Side-chain replacements in a minibinder against a peptidase C39-like protein

The target is a peptidase C39-like domain-containing protein from Intrasporangiaceae.

Target sequence: MAAPFRLVAGDHAPVQQTSTTCGSASLTIARMLANPAFAQWIRDGIRKDARDGDVPDAGTEAQRFAAYEQVVASRTNALVGAGRHLQLPWPRALGTPPWGALNELEYGATDPQADYDVTWFRHRGRVGLEHTYAALRARVRPGRPALLYVGNAWSPRHVVLVMPPTGEQELDVYEPSVGRVVDLPQHAFVERRLAVAGWDVPWAAVWADPHP

Starting binder sequence: MKLSDQIAMFFASHGGSPEEFRSIVDEVVEFLRRRMPGFGDDEREEIRREIDALREALEKVERRYYDR

Predicted complex (target, then binder):
Amino acid sequence: MAAPFRLVAGDHAPVQQTSTTCGSASLTIARMLANPAFAQWIRDGIRKDARDGDVPDAGTEAQRFAAYEQVVASRTNALVGAGRHLQLPWPRALGTPPWGALNELEYGATDPQADYDVTWFRHRGRVGLEHTYAALRARVRPGRPALLYVGNAWSPRHVVLVMPPTGEQELDVYEPSVGRVVDLPQHAFVERRLAVAGWDVPWAAVWADPHP
Amino acid sequence: MKLSDQIAMFFASHGGSPEEFRSIVDEVVEFLRRRMPGFGDDEREEIRREIDALREALEKVERRYYDR
């Protein structure tokens, strides 16, 4: 019986393998949060259920995580993605496209009733971003993880995982470039002054519909 | 948001010139065309829409660049 995987400030988490795998790393952590048996396999190498991808059981947690990142990148960027759904293929050197991440989350979520969507909010004003931040808090649950694309004024550059809220605190994100949980303060989000791996502008989320 | 808008915006994160974007679009279109015969009618129609979205995105990027 696998215990739920938790990731909080101060914990060590796996780090993205390359500069282009931040989305794949975030999606792998999302799957670990949603699936205790998968998380156990990443951490311990012990697999009790059906296989997912062609990754060896042997090695270290870091090695299994890095190998699974490649499985995820292959799915999110291919023509035939998670669940055999067609999607626009995208060069892996250009990162994880939101449409591929959407399919990966649809298949990786533990809540079969969750409907995932991509929402772009770069151009929203202060009030719109306040509503967007509140929506992130409301939508992100254990079993309903969300990705957040961040960047500069001109383009999205990085992908992080929005962590399930732990009480009344402001949101946190898993930041794959350093393998840590870091703050996502509301005021910084609304004012486009984030400090997420050096990126300041929120661009888009891949997240679940808040109602079944 | 239309797929072509998403493509254009996501490309900007790696954005070099419109020439670089054209090269990427051509490569992906070629890949899609080579795979299309292996699918049924519904899937081929979806792939056609993807090709159209790539071309539309390319036009958007080129128009903004050369209209200055």

All structures and binding outcomes here are computed predictions, not experimental measurements.

1. The first step makes Gln6→Phe in helix 1 of the binder, where the glutamine touches target Trp99 and hydrogen-bonds to target Trp120. The prediction is a regression from the starting design, which remains the incumbent, or best design so far. No reliable pose emerges. Phenylalanine cannot make the same hydrogen bond, and its ring may fit poorly between the tryptophans.

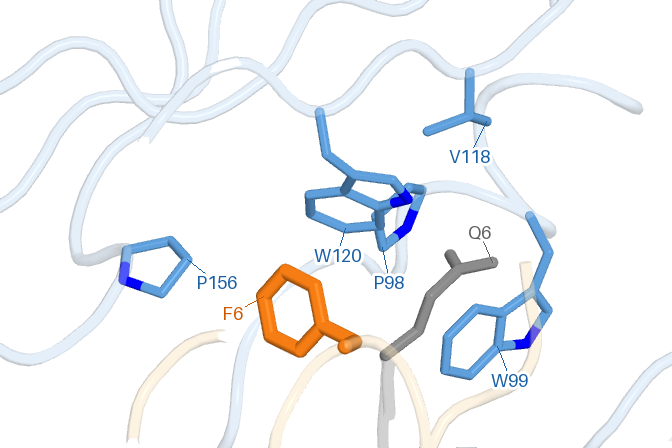
Gln6→Phe near target Trp99 and Trp120, with the old side chain gray, the new one orange and target residues blue. Here and below, any dashes link polar atoms that lie close in one sampled model; the discussion ignores those that don't recur across predictions.

2. Glu46→Met alters a helix 3 residue lying against target Leu86. When this is modeled, the complex is greatly destabilized, and the incumbent stays. The binder cannot be placed with confidence. Methionine might seem a natural partner for leucine, and the contacts do not explain the loss.

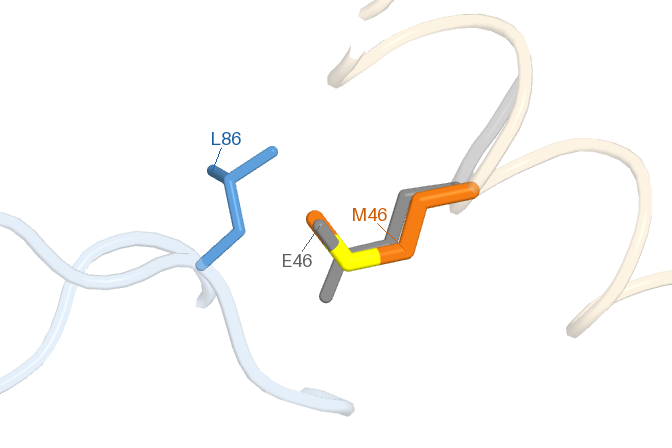
Glu46→Met, superimposed on the incumbent's pose, beside target Leu86.

3. Ile7→Ala shortens a helix 1 side chain that meets target Leu88, Trp90 and Trp99. Predicted affinity diminishes, so the replacement is dropped. The pose becomes uncertain, suggesting that this version of the binder depends on the isoleucine's hydrophobic contact.

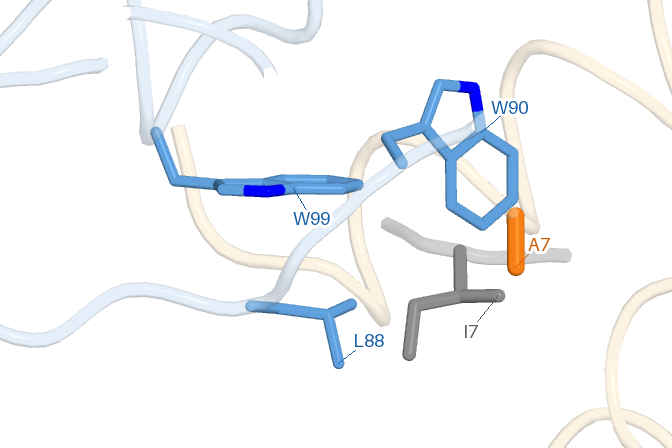
Ile7→Ala, superimposed on the incumbent's pose, with target Leu88, Trp90 and Trp99.

4. Glu43→Ile changes another helix 3 neighbor of target Leu86. The modeled interface is much less stable, and the incumbent stands. No dependable pose is found. Losing the charge or placing a β-branched residue in the helix could be responsible.

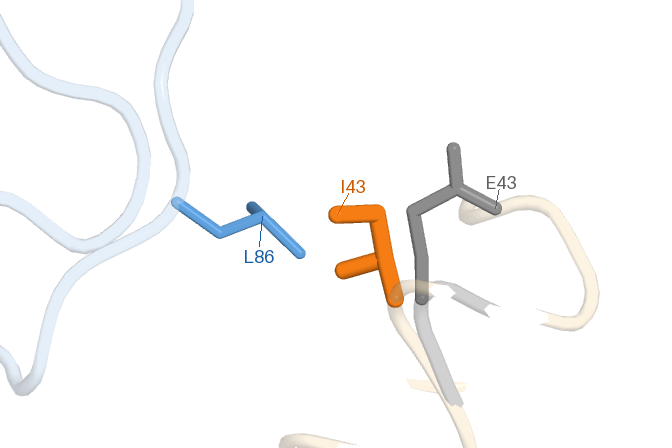
Glu43→Ile, superimposed on the incumbent's pose, beside target Leu86.

5. This step combines Met1→Glu, Phe11→Gln and Glu43→Asn. The original residues respectively touch target Trp120, graze Trp90 and rest on Leu86. Predicted binding worsens sharply, and the set is discarded. The pose is unresolved, and no single replacement can be blamed, although both variants lacking Glu43 have fared badly.

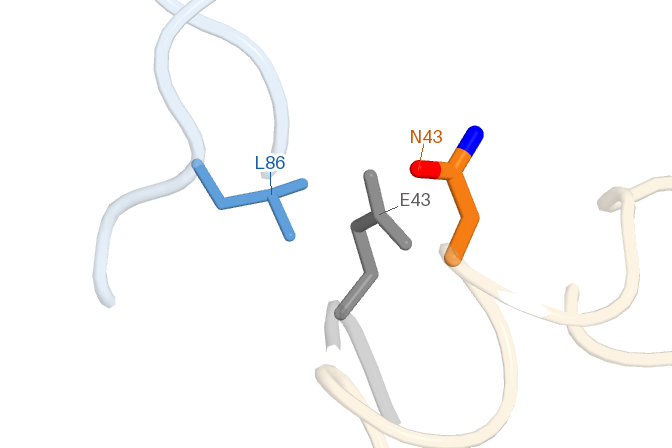
Glu43→Asn beside target Leu86.

6. Leu32→Met alters a helix 2 residue touching target Leu79 and Pro89. The prediction improves on the incumbent, and the variant takes its place. Methionine keeps those partners and also reaches target Leu88, probably because it is longer and more flexible. The gain comes even though binder Gln6 loses its hydrogen bond to target Trp120.

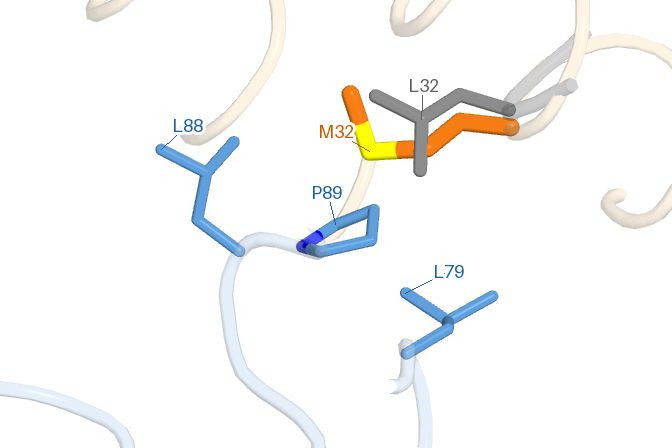
Leu32→Met among target Leu79, Leu88 and Pro89.

7. Glu50→Leu replaces a helix 3 residue that contacts target Gln87 and Leu88 and hydrogen-bonds to the latter's backbone. In the model the complex is stabilized, and Leu50 is carried forward. Leucine keeps both neighbors without the hydrogen bond, while binder Met32 loses touch with target Leu88. A nonpolar group probably suits this greasy loop better than a carboxylate, which is costly to strip of water.

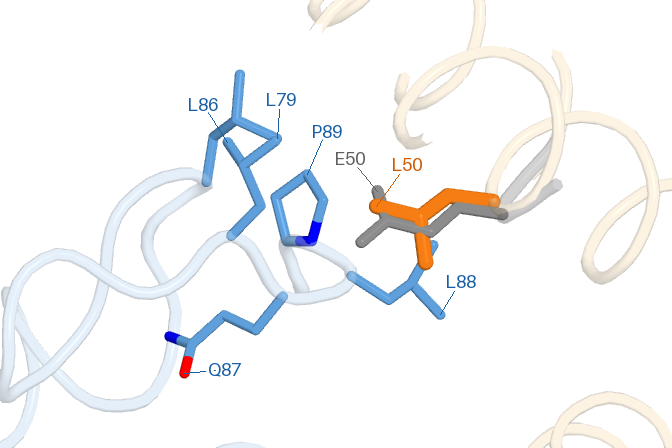
Glu50→Leu beside target Leu86, Gln87 and Leu88.

8. Met9→Lys changes a helix 1 residue resting on target Trp120. Computed affinity falls, and methionine is kept. Lysine still reaches the tryptophan, but binder Phe10 loses target Tyr149. A charged tip may be less welcome than methionine's nonpolar one on this aromatic surface.

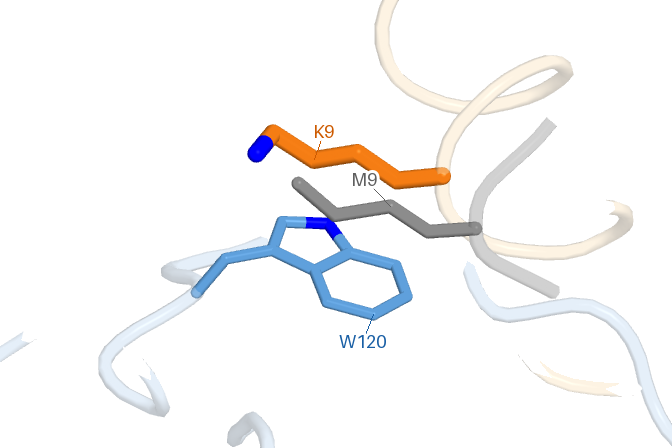
Met9→Lys against target Trp120.

9. His14→Tyr replaces a helix 1 residue that touches target Leu94 and hydrogen-bonds to its backbone. The interface is predicted to be about as stable as before, so the incumbent is unchanged. Tyrosine preserves the contact but not the hydrogen bond, suggesting that a ring against the leucine is sufficient.

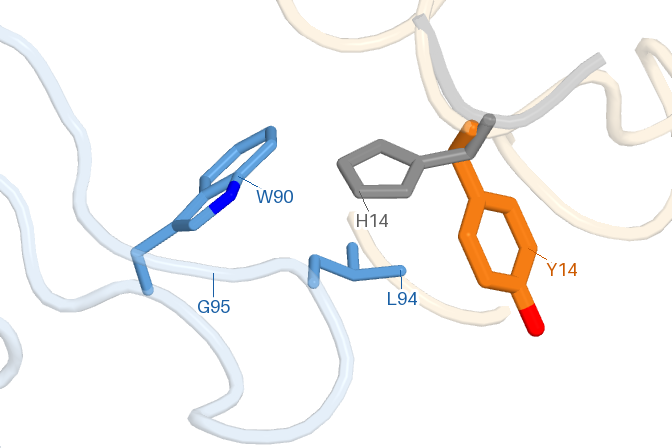
His14→Tyr near target Trp90, Leu94 and Gly95.

10. Val28→Leu enlarges a helix 2 residue facing target Pro89 and Pro91. Predicted binding improves, giving a new incumbent. Leucine touches the same prolines, while binder Ile24 loses contact with target Leu94. With no new partner to explain the gain, a snugger fit or leucine's greater preference for helices is a possible cause.

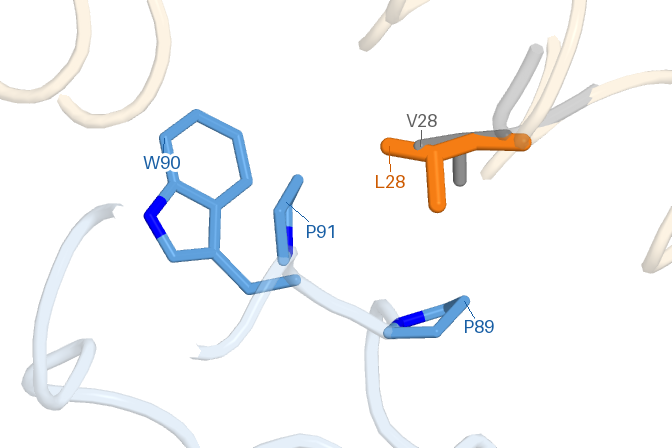
Val28→Leu facing target Pro89, Trp90 and Pro91.

11. Ile7→Trp puts a large ring where isoleucine meets target Leu88, Trp90 and Trp99. The prediction is a large regression, and the incumbent stays. The new side chain loses target Trp90. Binder Phe10 trades target Thr96 and Pro97 for Trp120, and binder Ser13 loses a backbone hydrogen bond with target Arg157. The added bulk appears to displace helix 1.

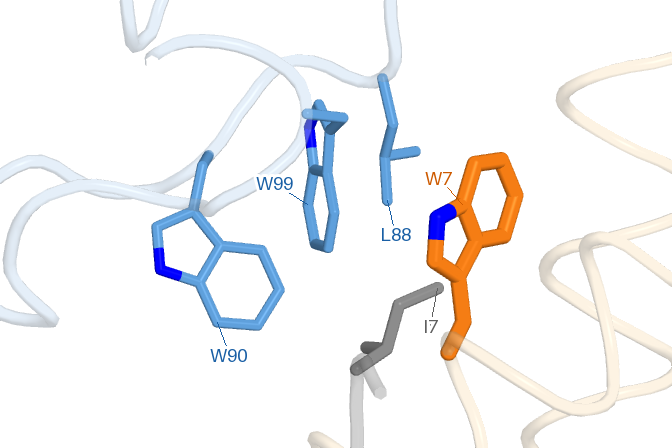
Ile7→Trp among target Leu88, Trp90 and Trp99.

12. Phe10→Trp enlarges a helix 1 residue surrounded by target Trp90, Thr96, Pro97, Pro98 and Tyr149. The modeled complex is destabilized, and the replacement is set aside. Tryptophan keeps these partners and adds target Trp99. However, binder Gln6 shifts from target Trp120 to Val118, Met9 loses target Trp203, and Ser13 loses its backbone hydrogen bond with target Arg157. The larger ring seems to be accommodated at its neighbors' expense.

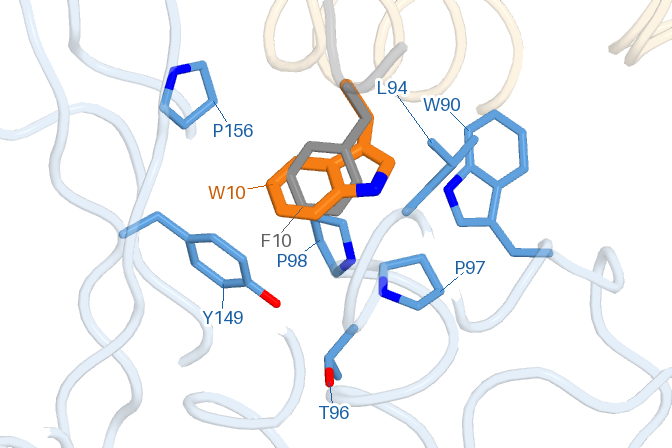
Phe10→Trp with target Trp90, Thr96, Pro97, Pro98 and Tyr149.

13. Ile7→Ala is now made in a binder carrying Leu28, Met32 and Leu50, with the isoleucine still touching target Leu88, Trp90 and Trp99. Predicted affinity rises, and this variant becomes the incumbent. Alanine retains both tryptophans, binder Leu3 takes over the contact with target Leu88, and binder Phe21 reaches target Trp90. The contrast with step 3 suggests that, with helices 2 and 3 better anchored, a small residue lets its neighbors settle closer.

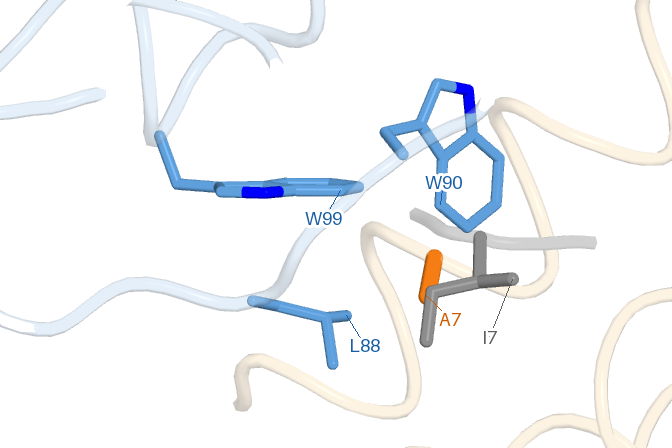
Ile7→Ala among target Leu88, Trp90 and Trp99.

14. Leu3→Tyr alters the helix 1 residue now touching target Leu88 and Trp99. The computed interface is less stable, so leucine stays. Tyrosine keeps both partners, but binder Phe31 loses target Pro89 and binder Arg35 loses target Leu79. The ring may shift the binder enough to loosen helix 2.

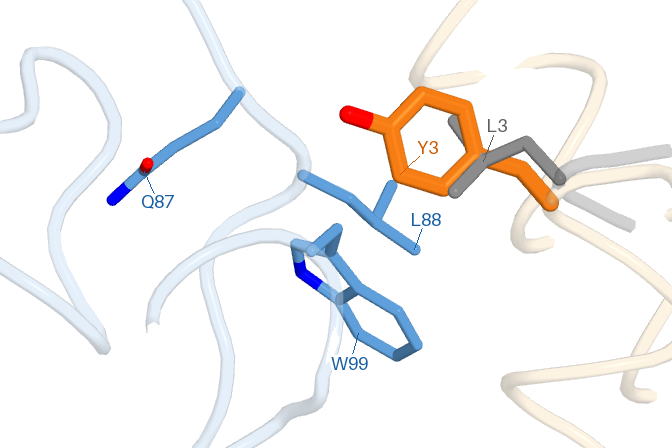
Leu3→Tyr near target Gln87, Leu88 and Trp99.

15. Met32→Val shortens the helix 2 residue touching target Leu79 and Pro89. Predicted binding worsens, and methionine is retained. Valine no longer reaches Leu79, and binder Phe31 loses target Pro89. Together with step 6, this suggests that reach matters here.

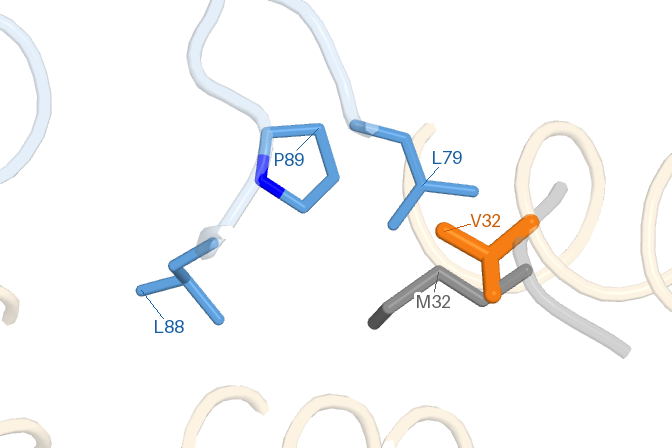
Met32→Val with target Leu79, Leu88 and Pro89.

16. Phe31→Leu changes the adjacent residue, which also lies against target Leu79 and Pro89. The prediction is essentially unchanged, and the incumbent stands. Leucine makes no consistent contact with the target, so the ring's contacts probably contribute little.

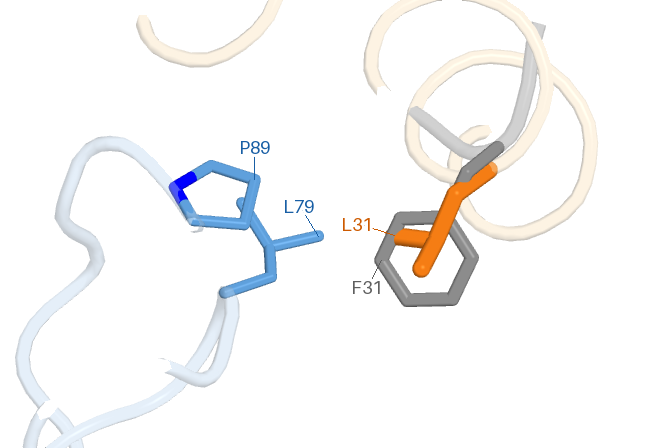
Phe31→Leu near target Leu79 and Pro89.

17. This step combines Phe10→Leu, Phe11→Leu and Ser13→Ala in helix 1. Phe10 touches target Trp90, the stretch from Gly95 to Pro98, and Tyr149; Phe11 touches target Trp90 and Leu94; Ser13 touches target Pro156. The modeled complex is stabilized, and all three are carried forward. Leu10 meets target Trp90, Pro97 and Trp99, Leu11 keeps Trp90, and Ala13 only brushes Ser155, Pro156 and Arg157. Binder Leu28 picks up target Trp90 and Pro91, and Met32 regains target Leu88, while Phe21 and Ile24 lose target Trp90 and Pro91, respectively. Smaller side chains may let the helices seat better, but the credit cannot be divided among them.

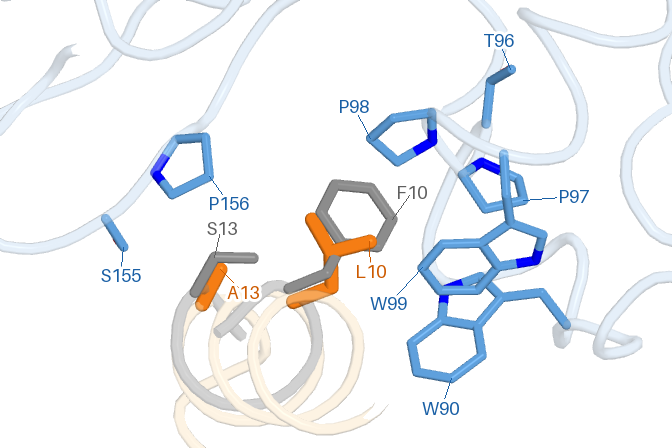
Phe10→Leu and Ser13→Ala near target Trp90, Pro97, Trp99 and Pro156.

18. Leu50→Tyr places a ring where leucine contacts target Gln87 and Leu88. Predicted affinity drops steeply, and leucine is kept. No trustworthy pose results. Since leucine also outperforms glutamate, this site appears to prefer a nonpolar side chain of moderate size.

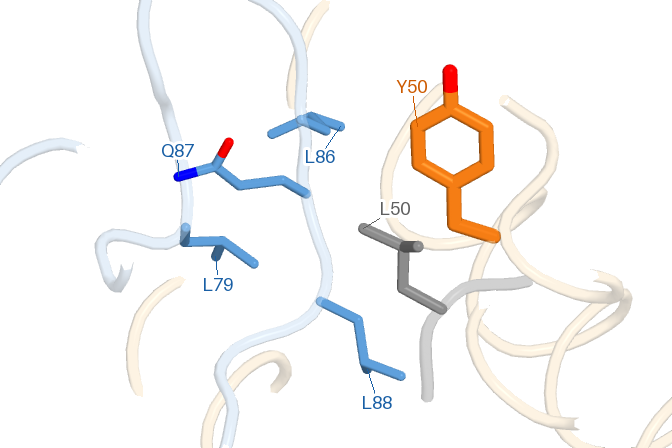
Leu50→Tyr near target Leu79, Leu86, Gln87 and Leu88.

The best design overall comes from step 17 and carries Ile7→Ala, Phe10→Leu, Phe11→Leu, Ser13→Ala, Val28→Leu, Leu32→Met and Glu50→Leu. It is predicted to bind far better than the starting design, with a confidently modeled interface.

Final binder sequence: MKLSDQAAMLLAAHGGSPEEFRSIVDELVEFMRRRMPGFGDDEREEIRRLIDALREALEKVERRYYDR

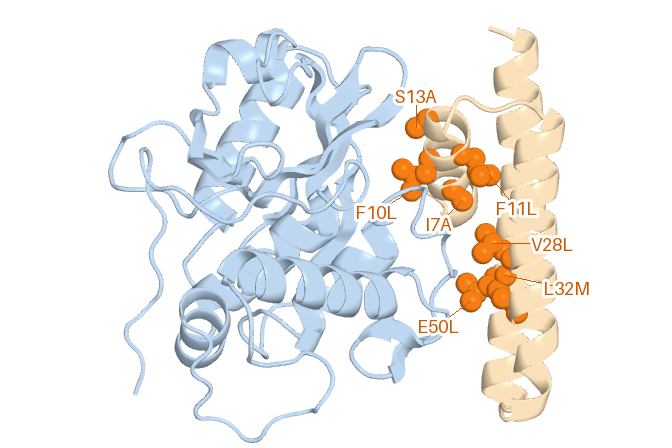
The final complex, with the target pale blue, the binder pale orange and side chains that differ from the start as orange spheres.

Against this target, the predictions favor mostly nonpolar side chains of moderate size. In binder helix 1, Leu3, Ala7, Leu10 and Leu11 together cover target Leu88, Trp90, Pro97 and Trp99, although alanine at position 7 is favored only after the replacements in helices 2 and 3. Gln6, hydrogen-bonded again in the final model, and Met9 lie against target Trp120. Histidine and tyrosine serve about equally at position 14.

Along the target loop from Leu79 to Pro91, the predictions favor leucine at binder position 28, a long, flexible methionine at 32 and leucine at 50, while position 31 tolerates leucine. Glu43 and Glu46 are best kept despite facing target Leu86, for reasons the contacts leave unclear. The models argue against phenylalanine at 6, tryptophan at 7 or 10, tyrosine at 3 or 50, lysine at 9 and a short side chain at 32.